Student: The target is a methyltransferase from Katanobacteria, with this sequence: MNIIWVNKTREDLAQEFSGIGVEIGVEQGVFSEIICQNKNVQKLYSIDAWKSHREYRDHTHQQKLDKFYELSKIRLSPYDCELVRKFSSEAASDFMDKVLDFVYIDANHDYEHVTEDIEMWLKKVKSGGIISGHDYIRRKGQDKYYAVVQAVNDFVKANKIEELFIYRGEQPASWKFIKP

The starting minibinder is: SPSTEELVRLFREARRSIDRDDLDSALAAELRRIAASMSPEAARLAEEFVEGRTRRERRRAQRELKDVVIEDRME

In silico complex, binder last:
């Protein structure tokens, strides 16, 4: 496995996208809009549950997430973008295998969830398509983000993927590999 | 203040208007009404969209109006 460091941002990565894709983790739809402004992107599915997983969630926190969903609807309304208010695994079951040209994973930071997202969405992407995501951070004192680095690196190694691209023109960095 | 559904429909119709290179009088009236209810900046951007002579000008006005609307809803 070769790590290729790219002095570019996630906006630059989004300009490499084309065809039909998925973003996991949408929040207010800011990055979804950047993807949709790329004229090579035909259709985006913006997937986020907009829901707290906490057993006893603060109502203010859920109200914030509901507001983010409302803002995303407004922000993305001019584009060919479908908001999918589901958990990642539920949404993945809606897609046939090998139908997507790209995916961008920006949801959870823990090892298990990142690994599950990569595994699920890899199946949905065509050979030669882009598998990508956010939060590839190796900063000291940011131990929770090391889980994303570990999950991506372990996945790439275990699946004999030759090249991993790290877009370090901003922090947090984005990561990309091509589905064999 | 306008509902999310009204704003979603408004911006979709504005995009369709740009793509068709036309402007329905009902859309123009609704853009003006909604924008005026929000702020002088929104009202100005609605006029820029209505009076725009190119798709580029109208897309910019629509995008900037949407940004103002979103910033207002964040507060």
């Amino acid at each position: 496995m070769n790590i290729i460091w790219v002095n570019k941002t996630r906006e630059d990565l989004a300009q490499e996208f084309s065809g039909i894709g998925v973003e996991i983790g949408v929040e207010q739809g800011v990055f979804s809009e950047i993807i949709c402004q790329n004229k090579n992107v035909q259709k985006l599915y913006s997937i986020d549950a907009w829901k707290s997983h906490r057993e006893y969630r603060d109502h203010t926190h859920q109200q914030k997430l509901d507001k983010f969903y409302e803002l995303s609807k407004i922000r993305l309304s001019p584009y060919d973008c479908e908001l999918v208010r589901k958990f990642s695994s539920e949404a993945a079951s809606d897609f046939m295998d090998k139908v997507l040209d790209f995916v961008y994973i920006d949801a959870n930071h823990d090892y298990e969830h990142v690994t599950e997202d990569i595994e699920m969405w890899l199946k949905k992407v065509k050979s030669g398509g882009i598998i990508s995501g956010h939060d590839y951070i190796r900063r000291k004192g940011q131990d929770k983000y090391y889980a994303v680095v570990q999950a991506v690196n372990d996945f790439v190694k275990a699946n004999k993927i030759e090249e991993l691209f790290i877009y370090r023109g901003e922090q947090p960095a984005s990561w990309k590999f091509i589905k064999p | 203040s306008p509902s999310t559904e009204e704003l979603v429909r408004l911006f979709r119709e504005a995009r369709r208007s740009i793509d068709r290179d036309d402007l329905d009088s009902a859309l123009a009236a609704e853009l003006r009404r909604i924008a005026a209810s929000m702020s002088p900046e929104a009202a100005r951007l609605a006029e820029e969209f209505v009076e725009g002579r190119t798709r580029r000008e109208r897309r910019r006005a629509q995008r900037e109006l949407k940004d103002v609307v979103i910033e207002d809803r964040m507060e």

Tutor: Every structure and every effect on binding here comes from computation, not experiment.

Student: In the binder's first helix, Leu7 and Phe11 rest on target Ile74, while Met74 in its fourth grazes target Gln28, Lys67 and Leu71. Any binding penalty from Leu7Val, Phe11Ala and Met74Ile?

Tutor: Yes, a large predicted penalty. Val7 keeps target Ile74, but Ala11 meets target Ser77 instead, and the new isoleucine only skims target Lys67 and Leu71. Binder Val8 also loses target Ile74. Shrinking the hydrophobic cover there may be the cost, though the substitutions aren't separated.

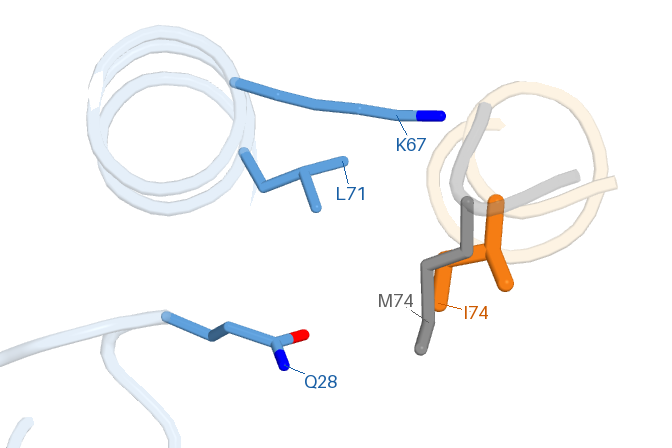
Met74Ile near target Gln28, Lys67 and Leu71, with the old side chain gray, the new one orange and target residues blue. These views use one predicted model apiece and draw its polar contacts as dashes; only those that persist from model to model count as bonds in the text.

Student: Binder Arg12 touches target Ser77. In the fourth helix, Gln62 meets target Pro78, and Ile70 lies against target Ile74 and Arg75. Do Arg12Ser, Gln62Tyr and Ile70Met leave affinity intact?

Tutor: No, predicted affinity drops sharply. This design can't be placed reliably on the target, so there are no contacts to show which substitution is responsible.

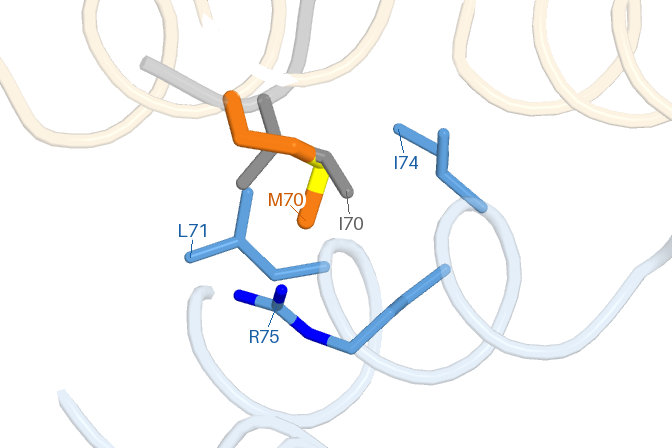
Ile70Met with target Leu71, Ile74 and Arg75.

Student: Binder Glu5 has no lasting contact, while Leu7 sits on target Ile74. Claim: the Glu5Tyr, Leu7Phe design is a better binder than the running best. Agree or disagree?

Tutor: Disagree; it's predicted to bind far worse. No dependable arrangement emerges. Phenylalanine might crowd target Ile74, but the tyrosine could also contribute.

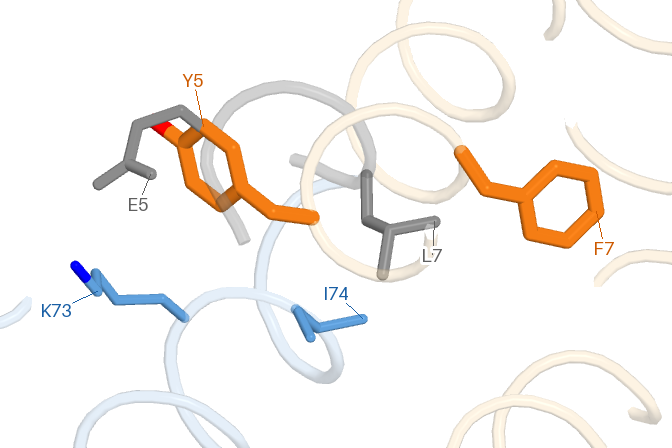
Glu5Tyr and Leu7Phe overlaid on the earlier pose, with target Lys73 and Ile74.

Student: Take binder Ile70 alone, lying against target Ile74 and Arg75. Will Ile70Glu let the binder engage the target more strongly?

Tutor: No, far less strongly in the prediction, and its placement becomes uncertain. A nearby arginine might seem to invite an acid, but this position probably needs nonpolar packing, and partly burying a charge is costly.

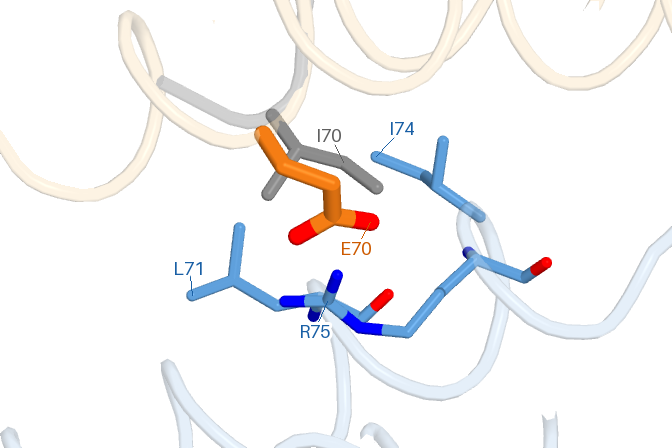
Ile70Glu overlaid on the earlier pose, with target Leu71, Ile74 and Arg75.

Student: Binder Lys66 forms a salt bridge with target Glu33, hydrogen-bonds to the target's Arg75 backbone, and touches its Ile74, Arg75 and Pro78. Binder Arg73 makes a backbone hydrogen bond to target Lys67, which the binder's terminal Glu75 brushes. Does the Lys66Glu, Arg73Pro, Glu75Tyr design retain less affinity than the running best?

Tutor: Yes, it's predicted to retain far less, with no trustworthy bound structure. Glutamate may repel target Glu33, and proline may distort the helix's end; either could be enough.

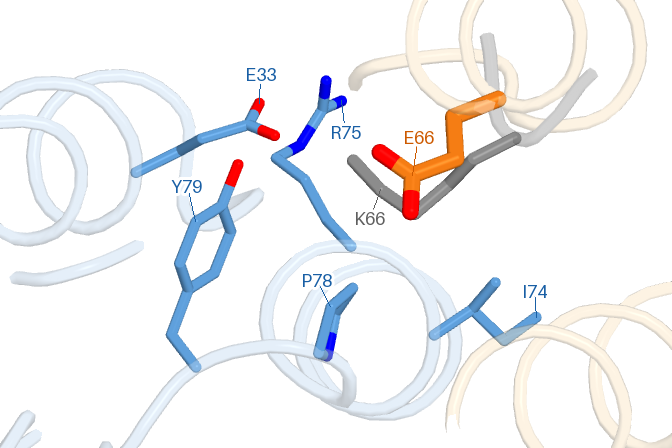
Lys66Glu overlaid on the earlier pose, with target Glu33, Ile74, Arg75, Pro78 and Tyr79.

Student: Binder Arg12 meets target Ser77, Lys66 pairs with target Glu33, and Ile70 covers target Ile74 and Arg75. What would you expect from Arg12Phe, Lys66Arg and Ile70Val?

Tutor: Expect much weaker binding, likely. Phe12 hardly reaches target Ser77. Arg66 keeps the salt bridge but loses target Pro78, and Val70 keeps the same partners with a smaller side chain. Several modest packing losses may add up, even though two of these substitutions look conservative.

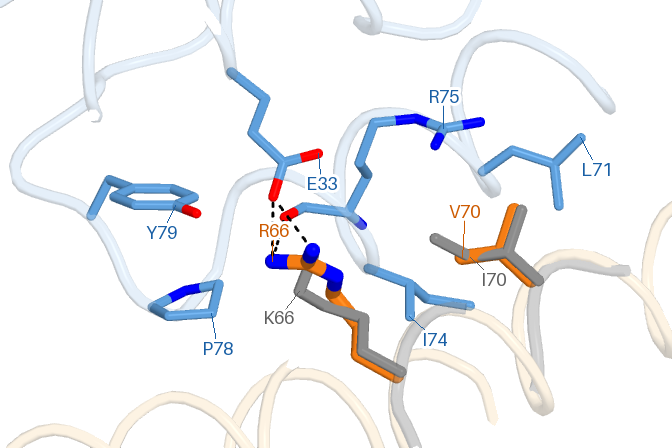
Lys66Arg and Ile70Val with target Glu33, Leu71, Ile74, Arg75, Pro78 and Tyr79.

Student: Binder Phe11 leans on target Ile74. Any binding penalty from Phe11Leu alone?

Tutor: Yes, a heavy predicted penalty, and the binder no longer settles convincingly. Leucine is hydrophobic too, so the ring's size or flat shape probably matters.

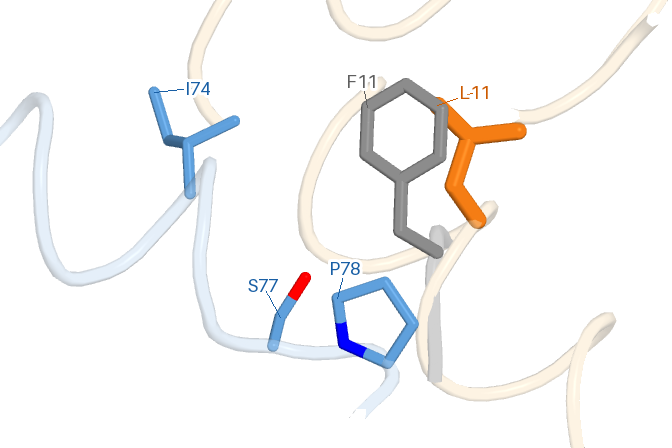
Phe11Leu overlaid on the earlier pose, with target Ile74, Ser77 and Pro78.

Student: Binder Gln62 sits against target Pro78. Does Gln62Met leave affinity intact?

Tutor: Predicted affinity actually increases, making this the running best. Met62 touches the same proline. A flexible, nonpolar side chain plausibly suits that hydrocarbon ring better than a polar amide does.

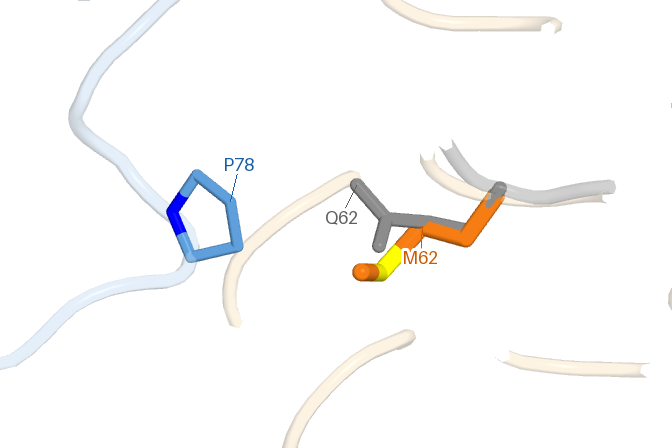
Gln62Met beside target Pro78.

Student: Binder Arg15 touches target Pro78 and hydrogen-bonds to its backbone. Binder Met74 now makes a backbone hydrogen bond to target Lys67 and meets target Leu71, while Glu5 has no stable partner. Claim: adding Glu5Gln, Arg15Leu and Met74Val beats the running best. Agree or disagree?

Tutor: Disagree; modelled binding is far worse. Leucine can't supply arginine's side-chain hydrogen bond, and valine suits helices poorly, but the complex is too uncertain to support either explanation.

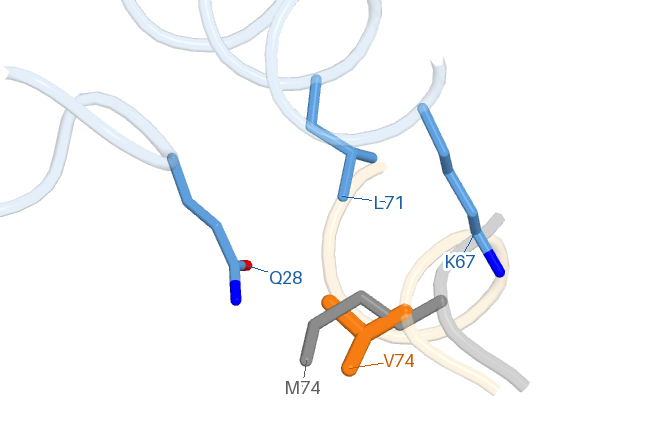
Met74Val with target Gln28, Lys67 and Leu71.

Student: Again, binder Glu5 has no regular partner and Arg15 holds target Pro78. Will Glu5Ile and Arg15Tyr let the binder engage more strongly?

Tutor: No, much less strongly, as computed. Ile5 stays uninvolved, and Tyr15 touches target Pro78 without the hydrogen bond. Binder Arg12 gains a bond to the target's Ser77 backbone, but binder Leu7 and Met62 lose their packing. The bulky ring may shift the fit.

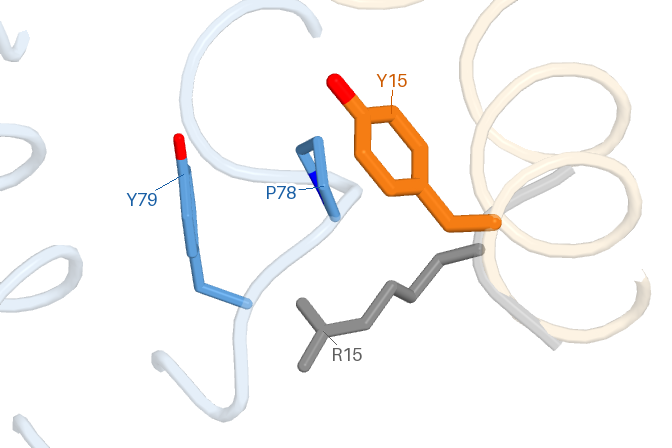
Arg15Tyr with target Pro78 and Tyr79.

Student: Binder Arg12 and Arg15 contact target Ser77 and Pro78 respectively, and Arg63 in the fourth helix just reaches target Gln37. Does the Arg12Lys, Arg15Lys, Arg63Gln design retain less affinity than the running best?

Tutor: No, it's predicted to hold more, and all three substitutions carry forward. The lysines keep the packing, although the hydrogen bond to target Pro78 goes, so that bond seems dispensable. Gln63 gains a hydrogen bond to target Tyr79, and binder Asp67 is no longer close to the like-charged target Glu33. Either could help, but no single substitution can take the credit.

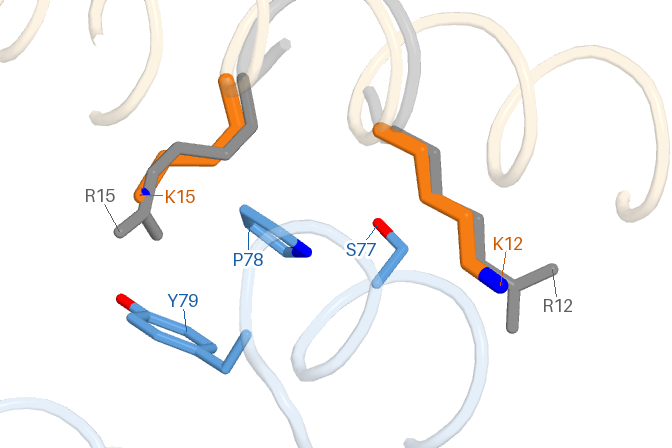
Arg15Lys and Arg12Lys with target Ser77, Pro78 and Tyr79.

Student: Binder Phe11 covers target Ile74. Binder Arg73 and Glu75 now both make backbone hydrogen bonds to target Lys67, and Arg73 also touches target Leu71. What would you expect from Phe11Gln, Arg73Gln and Glu75Gln?

Tutor: Expect far weaker binding, probably. Gln11 only skims the target, Gln73 keeps its backbone bond but loses target Leu71, and Gln75 loses its bond. Binder Met62 and Lys66 also come off target Pro78. This fits a need for the phenylalanine ring, though the other substitutions may contribute.

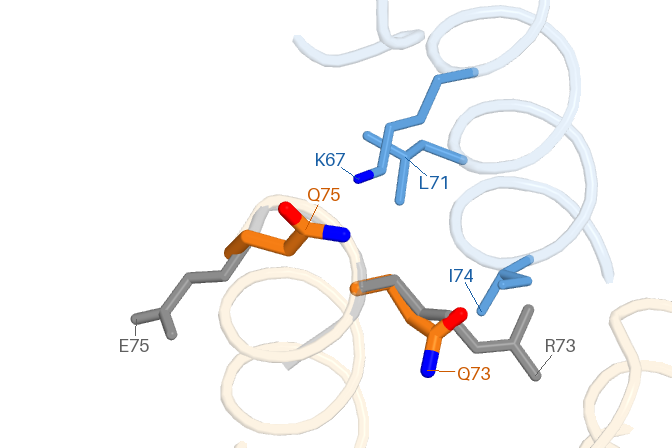
Arg73Gln and Glu75Gln with target Lys67, Leu71 and Ile74.

Student: Ala43, in the binder's third helix, makes no persistent contact with the target. Any binding penalty from Ala43Gly?

Tutor: None predicted, and no bonus either, so alanine stays. Glycine makes no lasting contact either. It can loosen a helix, but this position apparently matters little to the interface.

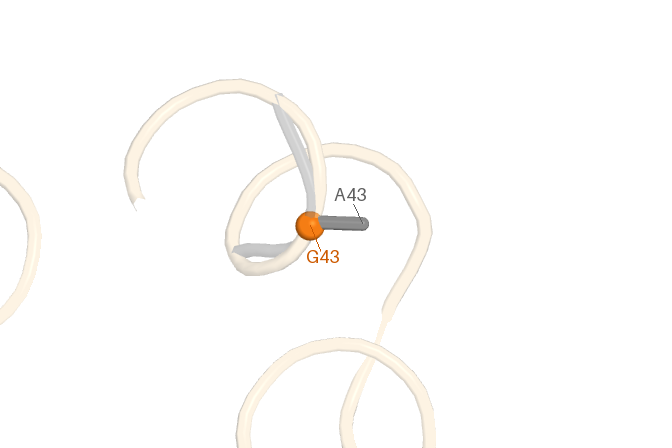
Ala43Gly, with no target residue close enough to draw.

Student: In the fourth helix, binder Val68 has no regular target contact, while Arg73 has its backbone bond to target Lys67 and touches target Leu71. Do Val68Ala and Arg73Leu leave affinity intact?

Tutor: Computed affinity actually rises, and this becomes the running best. Ala68 stays off the target, and Leu73 keeps both interactions. Binder Ile70 regains target Ile74 as Lys66 leaves it, binder Met74 loses its backbone bond, and binder Asp67 is near target Glu33 again. Leucine plausibly suits the nonpolar target Leu71 better, but an indirect effect of Ala68 can't be excluded.

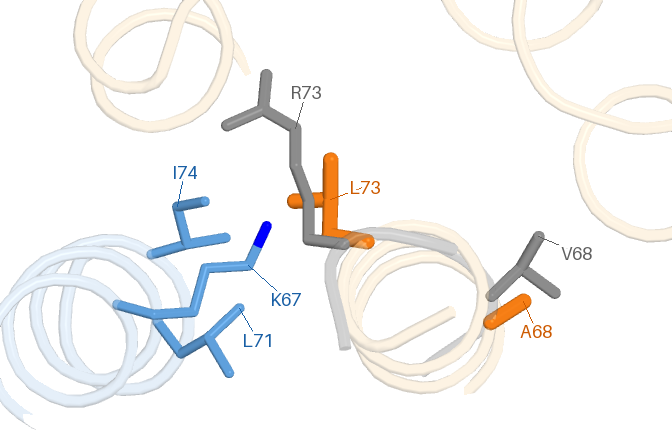
Arg73Leu and Val68Ala with target Lys67, Leu71 and Ile74.

Student: Binder Thr4 hydrogen-bonds to target Glu70 and nestles against target Glu70, Lys73 and Ile74. Binder Lys15 touches target Pro78. Claim: the Thr4Asn, Lys15Glu design is a better binder than the running best. Agree or disagree?

Tutor: Disagree; it's predicted to bind far worse. Asn4 keeps only target Ile74, while Glu15 still meets target Pro78. Losing threonine's hydrogen bond and snug fit is a likely cause, though the charge reversal may matter too.

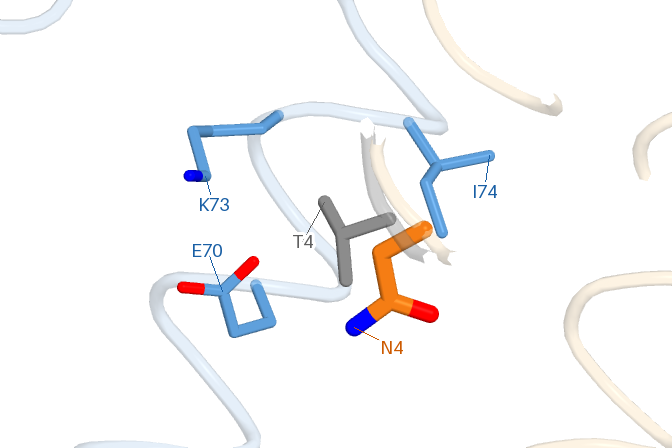
Thr4Asn with target Glu70, Lys73 and Ile74.

Student: Binder Leu7 rests on target Ile74. Binder Lys66 bonds to target Glu33 and the target's Arg75 backbone, lying along its Arg75 and Pro78. Will Leu7Met and Lys66Val let the binder engage more strongly?

Tutor: No, less strongly in the model. Met7 keeps target Ile74, but Val66 retains only packing against target Arg75. Short, uncharged valine can't reproduce lysine's salt bridge or hydrogen bond, which may explain the decline, although methionine's share is unknown.

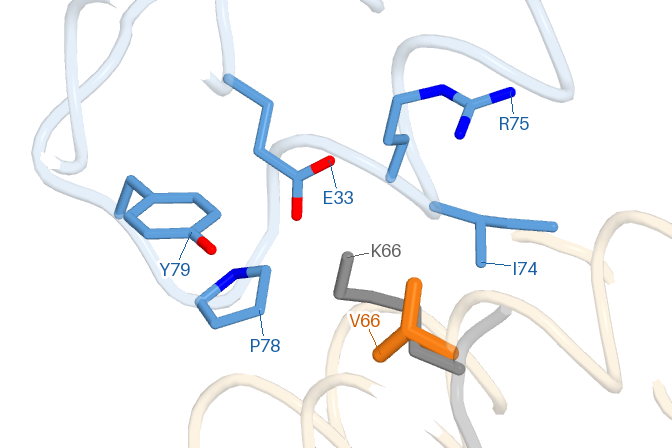
Lys66Val with target Glu33, Ile74, Arg75, Pro78 and Tyr79.

Student: Ile18, in the binder's first helix, has no stable target partner. Does the Ile18Val design retain less affinity than the running best?

Tutor: No, it's predicted to retain about the same, and isoleucine stays. Val18 also lies outside the interface, which probably explains the tolerance. Binder Met62 loses its contact with target Pro78, without evident cost here.

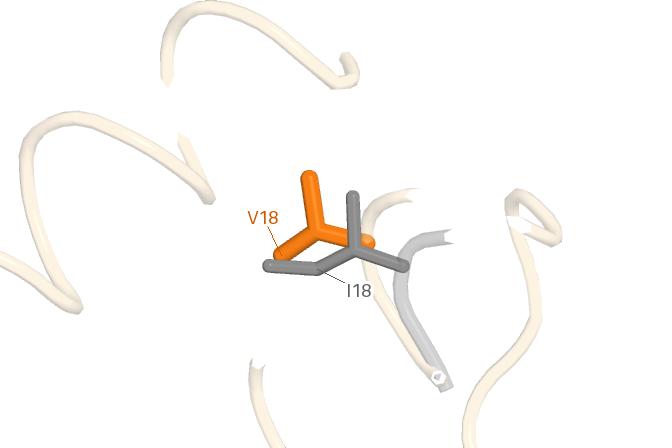
Ile18Val, with no target residue near enough to show.

Student: Binder Leu73 touches target Leu71 and makes the backbone bond to target Lys67. What would you expect from Leu73Asp?

Tutor: Expect weaker binding, likely. Asp73 keeps both interactions, so the contacts alone don't explain it. Presumably a charged carboxylate is a poorer neighbor for target Leu71 than leucine is.

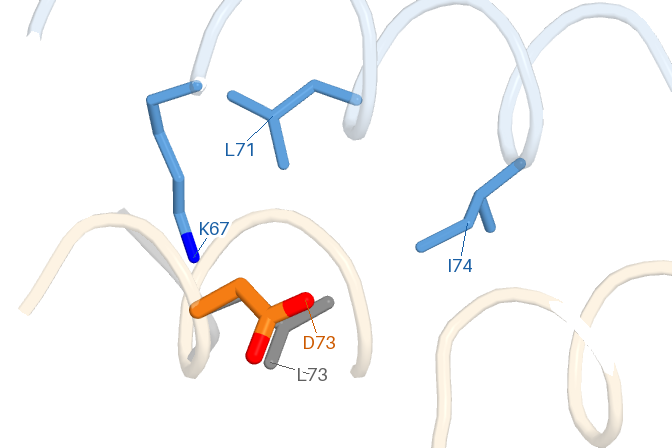
Leu73Asp with target Lys67, Leu71 and Ile74.

Student: Which design comes out best overall?

Tutor: The one carrying Arg12Lys, Arg15Lys, Gln62Met, Arg63Gln, Val68Ala and Arg73Leu. It's predicted to bind far better than the start, with a confidently modelled interface. Its sequence is: SPSTEELVRLFKEAKRSIDRDDLDSALAAELRRIAASMSPEAARLAEEFVEGRTRRERRRAMQELKDAVIEDLME

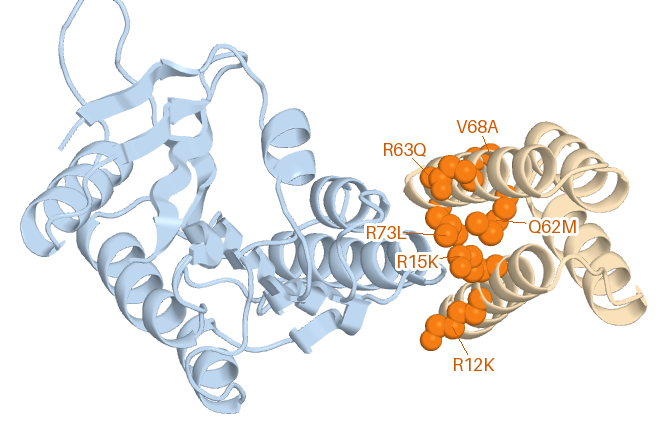
The final complex, with the target pale blue, the binder pale orange and side chains that differ from the start as orange spheres.

Student: So what does this target want from a binder?

Tutor: The predictions favor nonpolar packing from the binder's first and fourth helices over target Leu71, Ile74 and Pro78. Binder Leu7, Val8, Phe11 and Ile70 surround target Ile74, with the clearest evidence for keeping the ring at 11 and avoiding an acid at 70. Methionine at 62 suits target Pro78, and leucine at 73 suits target Leu71.

Around that patch, they favor polar anchors: binder Thr4 for target Glu70, Lys66 for target Glu33 and the Arg75 backbone, and Gln63, which hydrogen-bonds to target Tyr79 and Glu33 in the final model. Lysines serve at binder positions 12 and 15. These preferences come from combined substitutions, so each is less certain.

The predictions argue against shrinking the side chains around target Ile74, putting acids against the nonpolar patch, or giving up the anchors at 4 and 66. Small trims away from the interface, at binder positions 18 and 43, bring no expected gain.